The binding site on this minor capsid protein from Bacillales posed a mixed chemical problem: exposed acidic side chains lay close to aromatic and proline-rich patches, so a binder had to accommodate charge while covering nonpolar surface.

Target sequence: MRIGPLPKRWLIHSIEYYEYLGEDDWSNPIYDDPIVIKNVRFDNSTVFSRDTTQTKVLADAVIFVDVTHSDPVLDFKERSKIQFNGRDMILQKVIPCFYPHKNEVRHYELEVI

Starting minibinder, 77 residues: DEQRQRIFVEVQVGDRWYLFRFYRDDDDEIVFTFRVYDSNTDRYYGSGFEFVPDDDEFDDLEKLAELAQEIAREFFQ

This is the structural model for those sequences.
Amino acid sequence: MRIGPLPKRWLIHSIEYYEYLGEDDWSNPIYDDPIVIKNVRFDNSTVFSRDTTQTKVLADAVIFVDVTHSDPVLDFKERSKIQFNGRDMILQKVIPCFYPHKNEVRHYELEVI
Amino acid sequence: DEQRQRIFVEVQVGDRWYLFRFYRDDDDEIVFTFRVYDSNTDRYYGSGFEFVPDDDEFDDLEKLAELAQEIAREFFQ
């Protein structure tokens, strides 16, 4: 199956990404200045664990960042803060999704809570 | 306003696991995404994000499952 980038008409949102830099002496997170990432998709989707012994909510939303259409595409770090529409969320998992026929990342799925 | 029904379809083809999510977007178009995990490479592969032009079929779970299975069989071919 031939597959291209995520459709740009679907990537209608912008987010603010605050990179996690570590913690201060009081274990408070330290974040970098925000970077606005354009042409993403924020999807209110509950993500459950794949561990069948206990169902846990792993994320409240998924953010699709397309390598071709989103701007900029960063080296996303877990524990970073993401803001969308006044809602602050913490990046739980960064999932690089590859093209099926070439060794390139097509998009990232950012699981946030 | 954000109330959207989501239909999940799981497909396994060999060592590859597909999770499809079908739903109506904010423009009332039926769309889907899927994520593929391949246990041999320990990689995820990109979903198609497609607009389903004929939305009369959204509540037809058998047709959505057939679509998911067809996509899963062809994705890596």
């Amino acid at each position: 199956m031939r597959i291209g980038p995520l459709p740009k008409r679907w990537l209608i949102h912008s987010i603010e990404y605050y990179e996690y830099l570590g913690e201060d002496d009081w274990s408070n997170p330290i974040y970098d200045d925000p970077i606005v990432i354009k042409n993403v998709r924020f999807d209110n989707s509950t993500v459950f664990s794949r561990d069948t012994t206990q169902t846990k909510v792993l994320a409240d939303a998924v953010i699709f960042v397309d390598v071709t259409h989103s701007d900029p595409v960063l080296d996303f770090k877990e524990r970073s803060k993401i803001q969308f529409n006044g809602r602050d969320m913490i990046l739980q998992k960064v999932i690089p999704c590859f093209y099926p026929h070439k060794n390139e990342v097509r998009h990232y799925e950012l699981e946030v809570i | 306003d954000e109330q959207r029904q989501r239909i999940f379809v799981e497909v396994q083809v060999g060592d590859r696991w597909y999770l499809f999510r079908f739903y109506r977007d904010d423009d009332d178009e039926i769309v889907f995404t899927f994520r593929v995990y391949d246990s041999n490479t320990d990689r995820y592969y990109g979903s198609g994000f497609e607009f389903v032009p004929d939305d009369d079929e959204f509540d037809d779970l058998e047709k959505l499952a057939e679509l998911a299975q067809e996509i899963a069989r062809e994705f890596f071919q």

All structures and outcomes here were computed by structure prediction, not measured, and real binding may differ.

Initially, binder strand 4 paired with the target backbone at Phe98, binder arginines met target Asp43, Glu109 and Glu111, and the binder's C-terminus covered target Met1, Ile3 and Pro100. Each design was made from, and compared with, the best so far, termed the incumbent. Residues below belong to the binder unless assigned to the target.

## Design 1: C-terminal lysines

The substitutions p.Phe75Lys and p.Gln77Lys replaced a ring resting on target Met1, Ile3 and Pro100, and a residue whose backbone bonded to target Met1 and His101. Together they pushed predicted binding sharply downward. No reliable complex emerged, plausibly because lysine suited the nonpolar patch poorly.

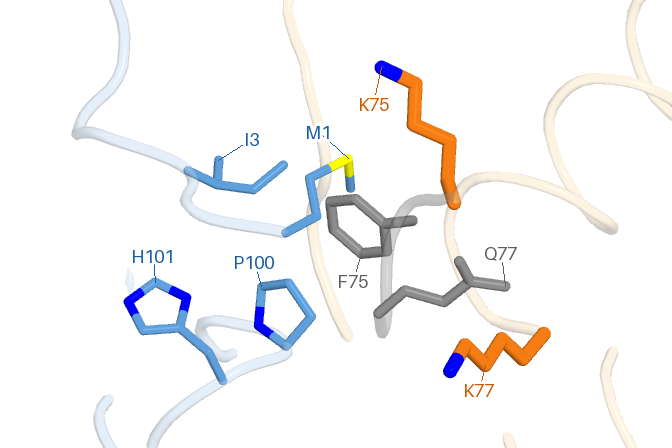
Substitutions p.Phe75Lys and p.Gln77Lys near target Met1, Ile3, Pro100 and His101, with old side chains gray, new ones orange and target residues blue. Each close-up shows one of several predicted models, with close polar atoms joined by dashes; only those that persist from model to model count as bonds in the text.

## Design 2: positions 23, 26 and 74

This design combined p.Tyr23Leu, p.Asp26Gly and p.Glu74Leu. Tyr23 had grazed target Trp10 and Asp43, Asp26 had grazed target Arg41, and Glu74 had shared a backbone hydrogen bond with target Met1. Predicted affinity was greatly reduced. The binder's placement became uncertain, and these light or backbone contacts offered no clear explanation.

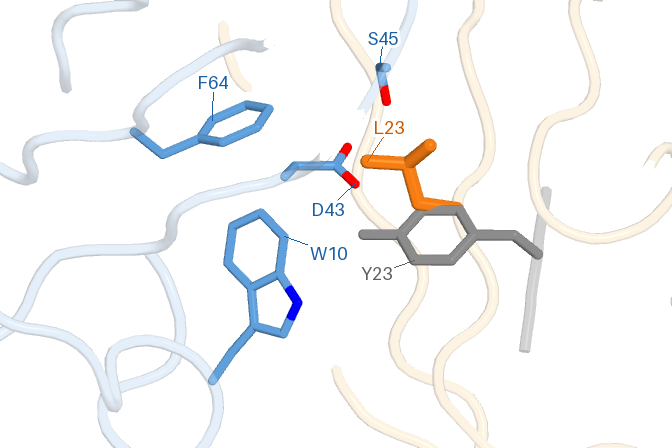
Substitution p.Tyr23Leu, superposed on the earlier pose, near target Trp10 and Asp43.

## Design 3: smaller side chains

Before p.Arg35His, p.Tyr45Val and p.Phe76Leu, Arg35 formed salt bridges with target Glu109 and Glu111, Tyr45 covered target Phe98, Tyr99 and Pro100, and Phe76 met that same proline. Modelling suggested much looser binding. With no dependable pose, lost charge pairing and lost aromatic surface were both possible causes.

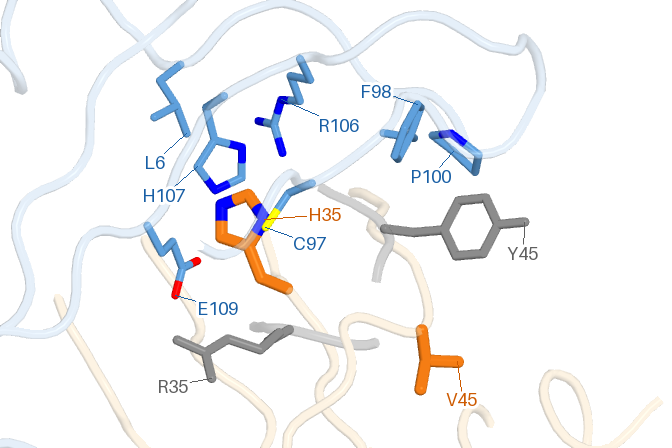
Substitutions p.Arg35His and p.Tyr45Val near target Phe98, Pro100 and Glu109.

## Design 4: strand 2 and helix 2

Here p.Leu19Val, at a position without steady target contact, accompanied p.Phe75Tyr, over target Met1, Ile3 and Pro100. The variant was predicted to bind more tightly and became the incumbent, carrying both substitutions forward. Tyr75 still covered target Ile3 and Pro100 but left Met1, while Arg6 lost its hydrogen bond to target Ser45. The retained ring probably preserved packing, but the contacts did not explain the gain.

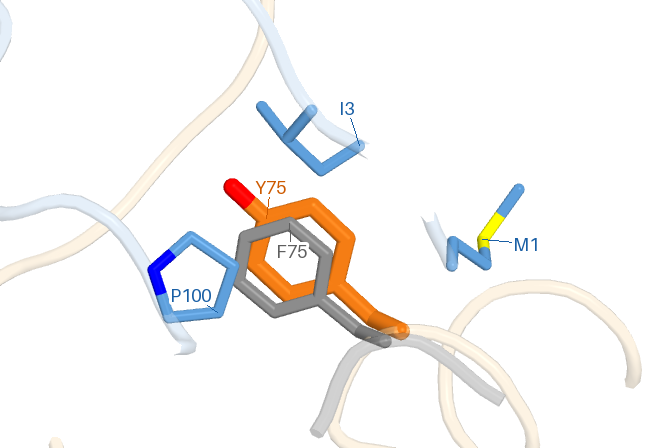
Substitution p.Phe75Tyr beside target Met1, Ile3 and Pro100.

## Design 5: positions 1, 46 and 67

Of the positions altered by p.Asp1Ser, p.Gly46Ser and p.Leu67Lys, only Gly46 had a steady contact, a backbone hydrogen bond to target Arg106. The combination moved predicted binding downward. Ser46 kept that bond, touched target Cys97 and hydrogen-bonded to target Glu109. Despite these additions, the loop may have preferred glycine's flexibility, or Lys67 may have unsettled helix 2.

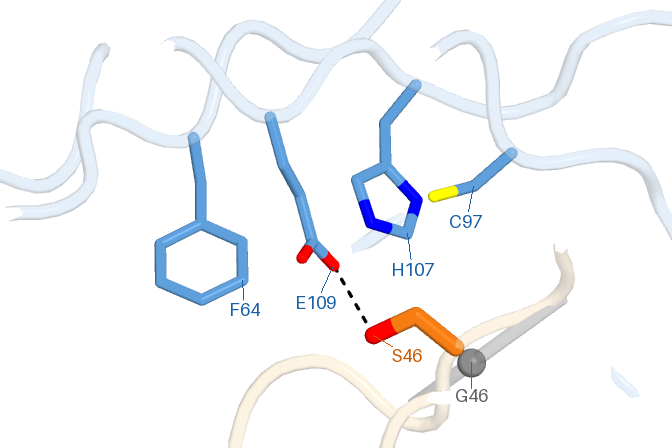
Substitution p.Gly46Ser near target Cys97 and Glu109.

## Design 6: the N-terminus and strand 3

Neither p.Asp1Ser nor p.Val31Leu replaced a residue in steady contact with the target. Computed affinity was essentially unchanged, and the incumbent stayed. Neither new residue engaged the target, and Thr33 lost its packing against target Trp10, apparently at little net cost.

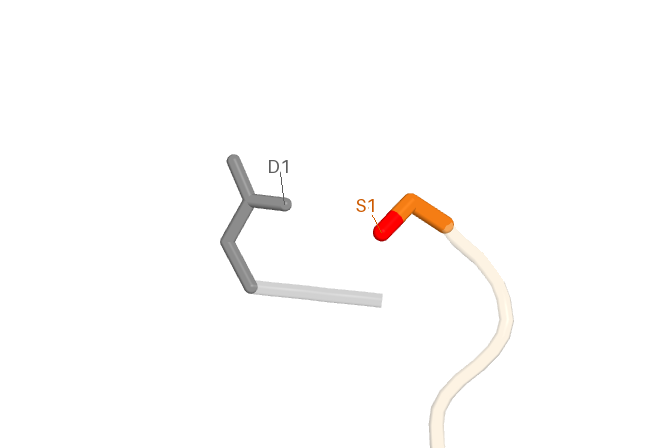
Substitution p.Asp1Ser, with the old binder superposed on the new pose and no target residue nearby.

## Design 7: arginines 6 and 21

The pair p.Arg6Val and p.Arg21Glu removed, respectively, a hydrogen-bond donor to the backbone of target Asn44 and the salt-bridge partner of target Asp43. The model indicated greatly loosened binding. It found no convincing arrangement, consistent with repulsion between Glu21 and target Asp43, although losing Arg6 may also have mattered.

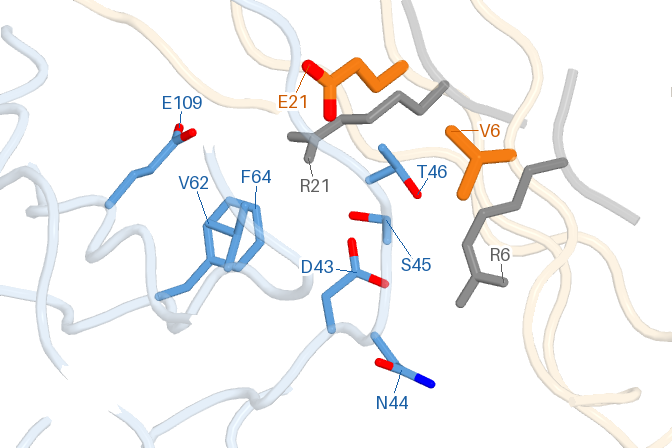
Substitutions p.Arg6Val and p.Arg21Glu, superposed on the earlier pose, near target Asp43, Asn44 and Ser45.

## Design 8: positions 34, 47 and 77

Before p.Phe34Tyr, p.Ser47Arg and p.Gln77Met, Phe34 brushed target Glu109, Ser47 brushed target Leu6 and Arg106, and the Gln77 backbone held target Met1 and His101. The variant was expected to bind far less tightly than the incumbent. Its pose was unresolved; Arg47 may have been repelled by target Arg106.

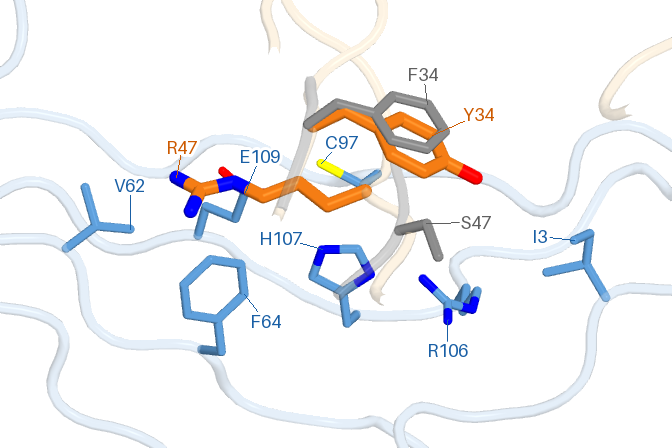
Substitutions p.Ser47Arg and p.Phe34Tyr, superposed on the earlier pose, near target Arg106 and Glu109.

## Design 9: positions 34, 44 and 50

Here p.Phe34Tyr recurred with p.Tyr44Val and p.Glu50Leu. Tyr44 had lain against target Ile95 and paired with the backbone of target Phe98, while Glu50 formed a salt bridge with target Arg106. The set drove predicted binding steeply down. The binder adopted another pose, with Val44 skimming target Asp43 and Tyr34 and Leu50 disengaged, suggesting that its original anchoring had weakened.

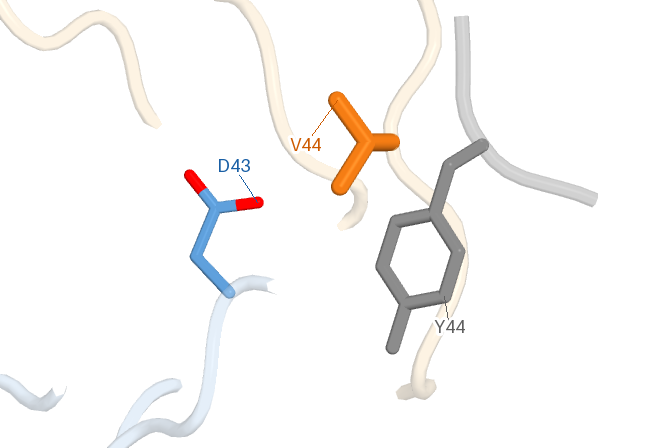
Substitution p.Tyr44Val near target Asp43, with the old binder superposed on the new pose.

## Design 10: positions 8, 43 and 47

This design joined p.Phe8His, p.Arg43Trp and p.Ser47Glu. Arg43 had rested on target Phe98 and hydrogen-bonded to target Asn103; Phe8, near target Thr46, and Ser47 made only glancing contacts. Modelled affinity fell greatly. No trustworthy pose remained, perhaps because rigid tryptophan could not reproduce arginine's flexible reach and polar tip.

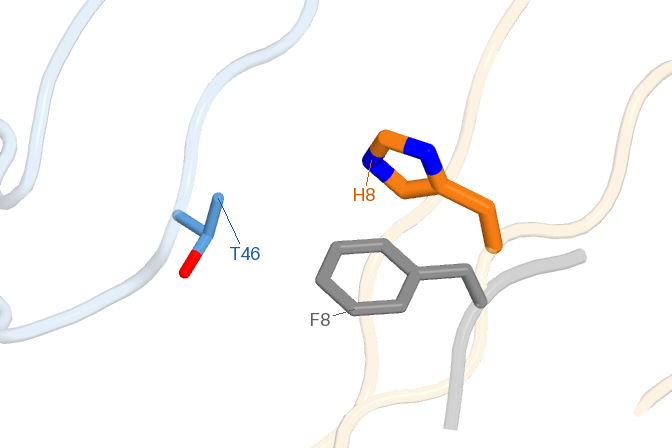
Substitution p.Phe8His, superposed on the earlier pose, near target Thr46.

## Design 11: loop positions 50 and 76

The substitutions p.Glu50Tyr and p.Phe76Met altered the partners of target Arg106 and Pro100, respectively. The modelled complex suggested much weaker binding. Met76 still lay against the proline, whereas Tyr50 only grazed target Met1 and Ile3. The lost salt bridge was a likely contributor, though methionine may also have replaced the ring imperfectly.

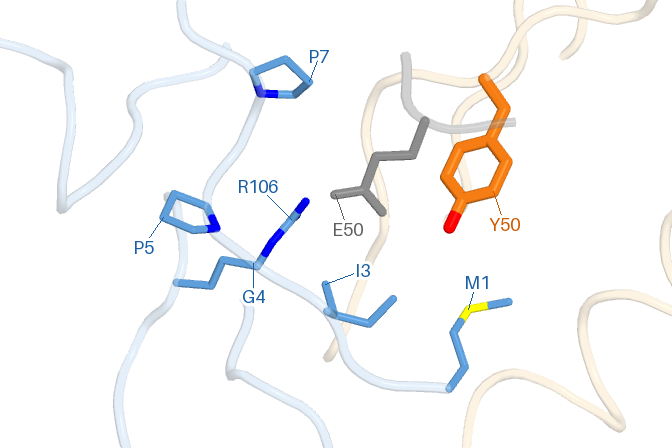
Substitution p.Glu50Tyr with target Met1, Ile3 and Arg106.

## Design 12: positions 3, 17 and 35

Before p.Gln3Ile, p.Trp17Ser and p.Arg35Thr, Gln3 had no steady target partner, Trp17 leaned on target Arg50, and Arg35 paired with target Glu109 and Glu111. The variant was predicted to bind far less tightly. It could not be placed reliably; short, neutral threonine presumably left the target glutamates uncompensated.

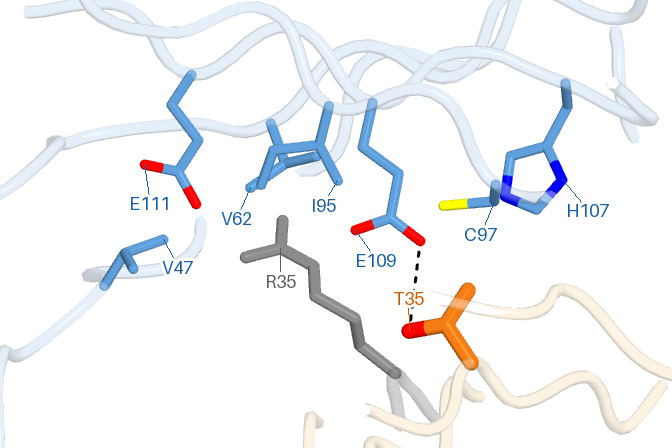
Substitution p.Arg35Thr near target Ile95, Glu109 and Glu111.

## Design 13: tyrosines 45 and 75

The pair p.Tyr45Phe and p.Tyr75Glu changed rings that both touched target Pro100. It sent computed binding sharply downward. No well-defined complex resulted. A carboxylate facing nonpolar target Ile3 and Pro100 seemed the likelier cause, but a role for the Tyr45 hydroxyl could not be excluded.

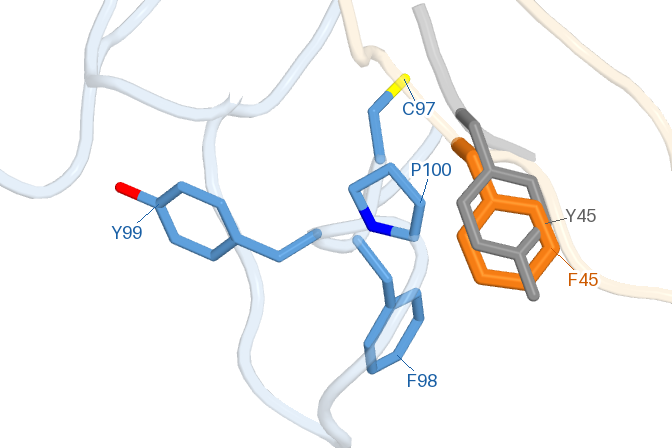
Substitution p.Tyr45Phe beside target Phe98, Tyr99 and Pro100.

## Design 14: two glutamates and a tyrosine

In p.Glu10Asn, p.Tyr45Trp and p.Glu50Ser, the salt-bridge partners of target Arg50 and Arg106 were neutralized and the ring over target Phe98, Tyr99 and Pro100 was enlarged. Expected affinity was much reduced. The binding geometry was undetermined, and either lost charge pairing or crowding by tryptophan could have contributed.

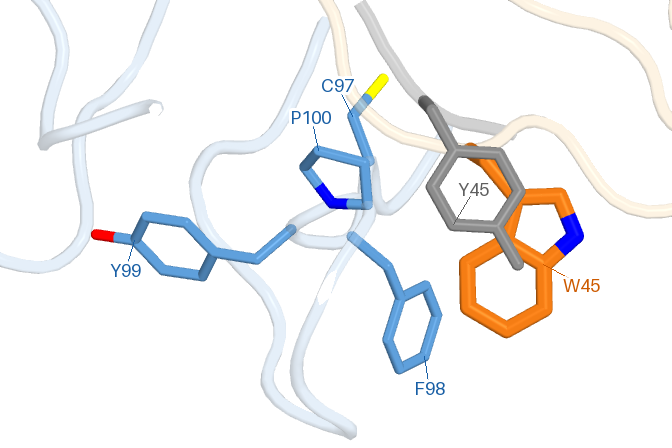
Substitution p.Tyr45Trp, superposed on the earlier pose, beside target Phe98, Tyr99 and Pro100.

## Design 15: aromatic positions 44, 45 and 76

The set p.Tyr44Leu, p.Tyr45Arg and p.Phe76Trp replaced rings that together covered target Ile95 and Phe98 through Pro100. Modelling pointed to far looser binding. No credible pose was found, possibly because this surface depended on ring shapes that the replacements could not match.

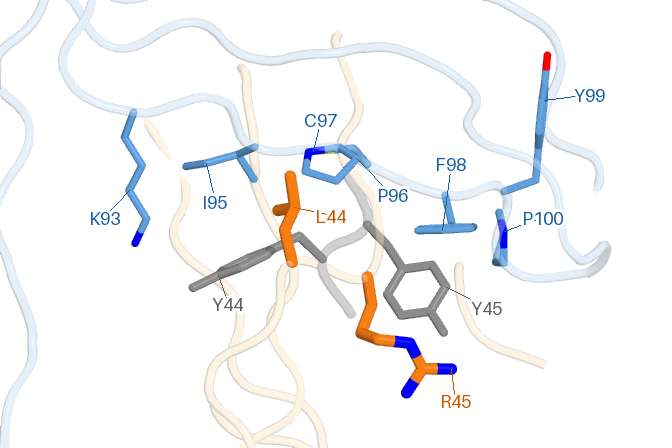
Substitutions p.Tyr44Leu and p.Tyr45Arg, superposed on the earlier pose, near target Ile95, Phe98 and Pro100.

## Design 16: charges on strands 1 and 2

Before p.Glu10Ala and p.Arg21Glu, these positions formed salt bridges with target Arg50 and Asp43, respectively. The variant was computed to bind much less tightly. As in design 7, its placement was doubtful, again consistent with an acid facing an acid, although Glu21 was never tested alone.

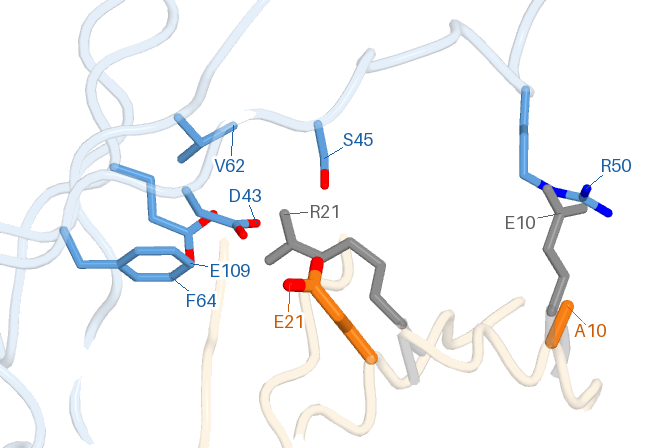
Substitutions p.Arg21Glu and p.Glu10Ala near target Asp43 and Arg50.

## Design 17: loop positions 4 and 76

Here p.Arg4Met changed a residue lacking steady target contact, and p.Phe76Tyr added a hydroxyl to the ring on target Pro100. The pair pushed predicted binding far down. No settled pose emerged; the hydroxyl may have been hard to accommodate, or losing Arg4 may have acted indirectly.

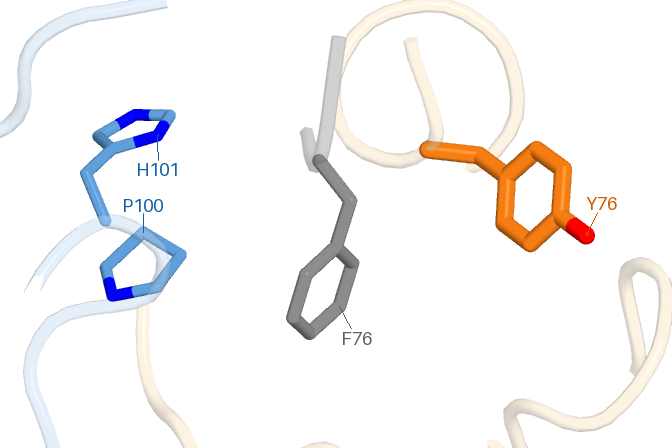
Substitution p.Phe76Tyr beside target Pro100 and His101.

## Design 18: strand 3 and the C-terminus

The substitutions p.Arg35Tyr, p.Tyr75Ile and p.Gln77Val altered, in turn, the partners of target Glu109 and Glu111, Ile3 and Pro100, and Met1 and His101. Predicted affinity dropped greatly. The complex was poorly defined, as with every earlier removal of the charge at position 35 or the ring at 75, so either loss may have contributed.

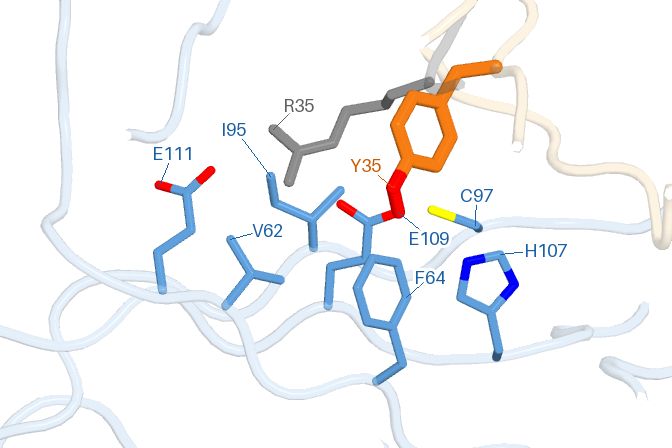
Substitution p.Arg35Tyr near target Ile95, Glu109 and Glu111.

## Design 19: positions 1, 9 and 17

Among the residues replaced by p.Asp1Ser, p.Val9Leu and p.Trp17Glu, only Trp17 had a steady contact, against target Arg50. The modelled complex suggested tighter binding, and this design became the incumbent. None of the new residues touched the target consistently, leaving the gain unexplained by their contacts. Longer-range attraction between Glu17 and target Arg50, or better internal packing by Leu9, remained conjectures.

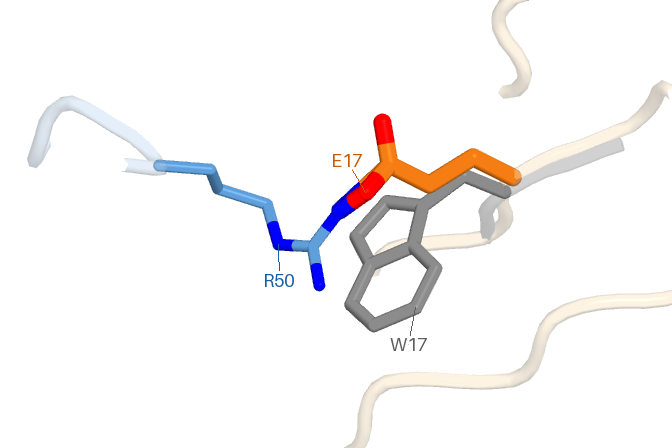
Substitution p.Trp17Glu near target Arg50.

## Interface preferences

Design 19 was the best overall. It carried p.Asp1Ser, p.Val9Leu, p.Trp17Glu, p.Leu19Val and p.Phe75Tyr, and was predicted to bind far better than the starting minibinder, through a confidently modelled interface.

Final sequence: SEQRQRIFLEVQVGDREYVFRFYRDDDDEIVFTFRVYDSNTDRYYGSGFEFVPDDDEFDDLEKLAELAQEIAREYFQ

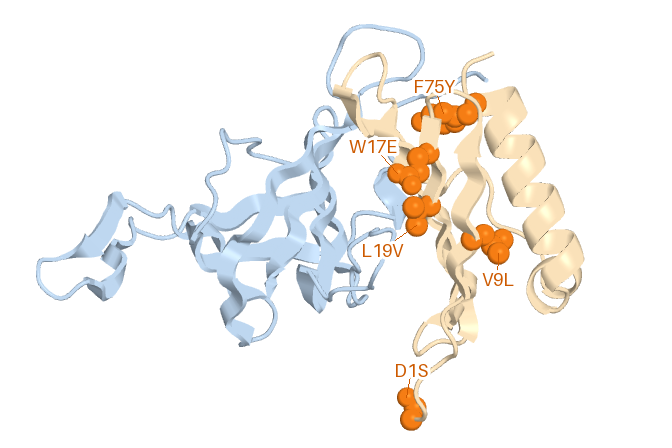
The whole final complex, with the target pale blue, the binder pale orange and side chains differing from the start as orange spheres.

Because substitutions always came in groups, preferences at single positions remained inferences. The predictions favored complementary charges: Arg21 opposite target Asp43, Arg35 opposite target Glu109 and Glu111, and Glu50 opposite target Arg106. They also favored keeping long hydrogen-bond donors, with Arg6 reaching target Asn44 and Ser45, and Arg43 reaching target Asn103.

On the nonpolar surface, they favored Tyr44 and Tyr45 along the target segment from Ile95 to Pro100, followed by glycine at 46, with tyrosine or phenylalanine at 75 and phenylalanine at 76 around target Pro100. Thr33 and Phe49, never varied, covered target Trp10, while the backbones of Glu74 and Gln77 held target Met1.

The predictions disfavored designs that set like charges together, put charged side chains against target Pro100, or removed the rings covering that region. They favored conserving this aromatic and ionic framework while varying residues at its margins or away from the interface.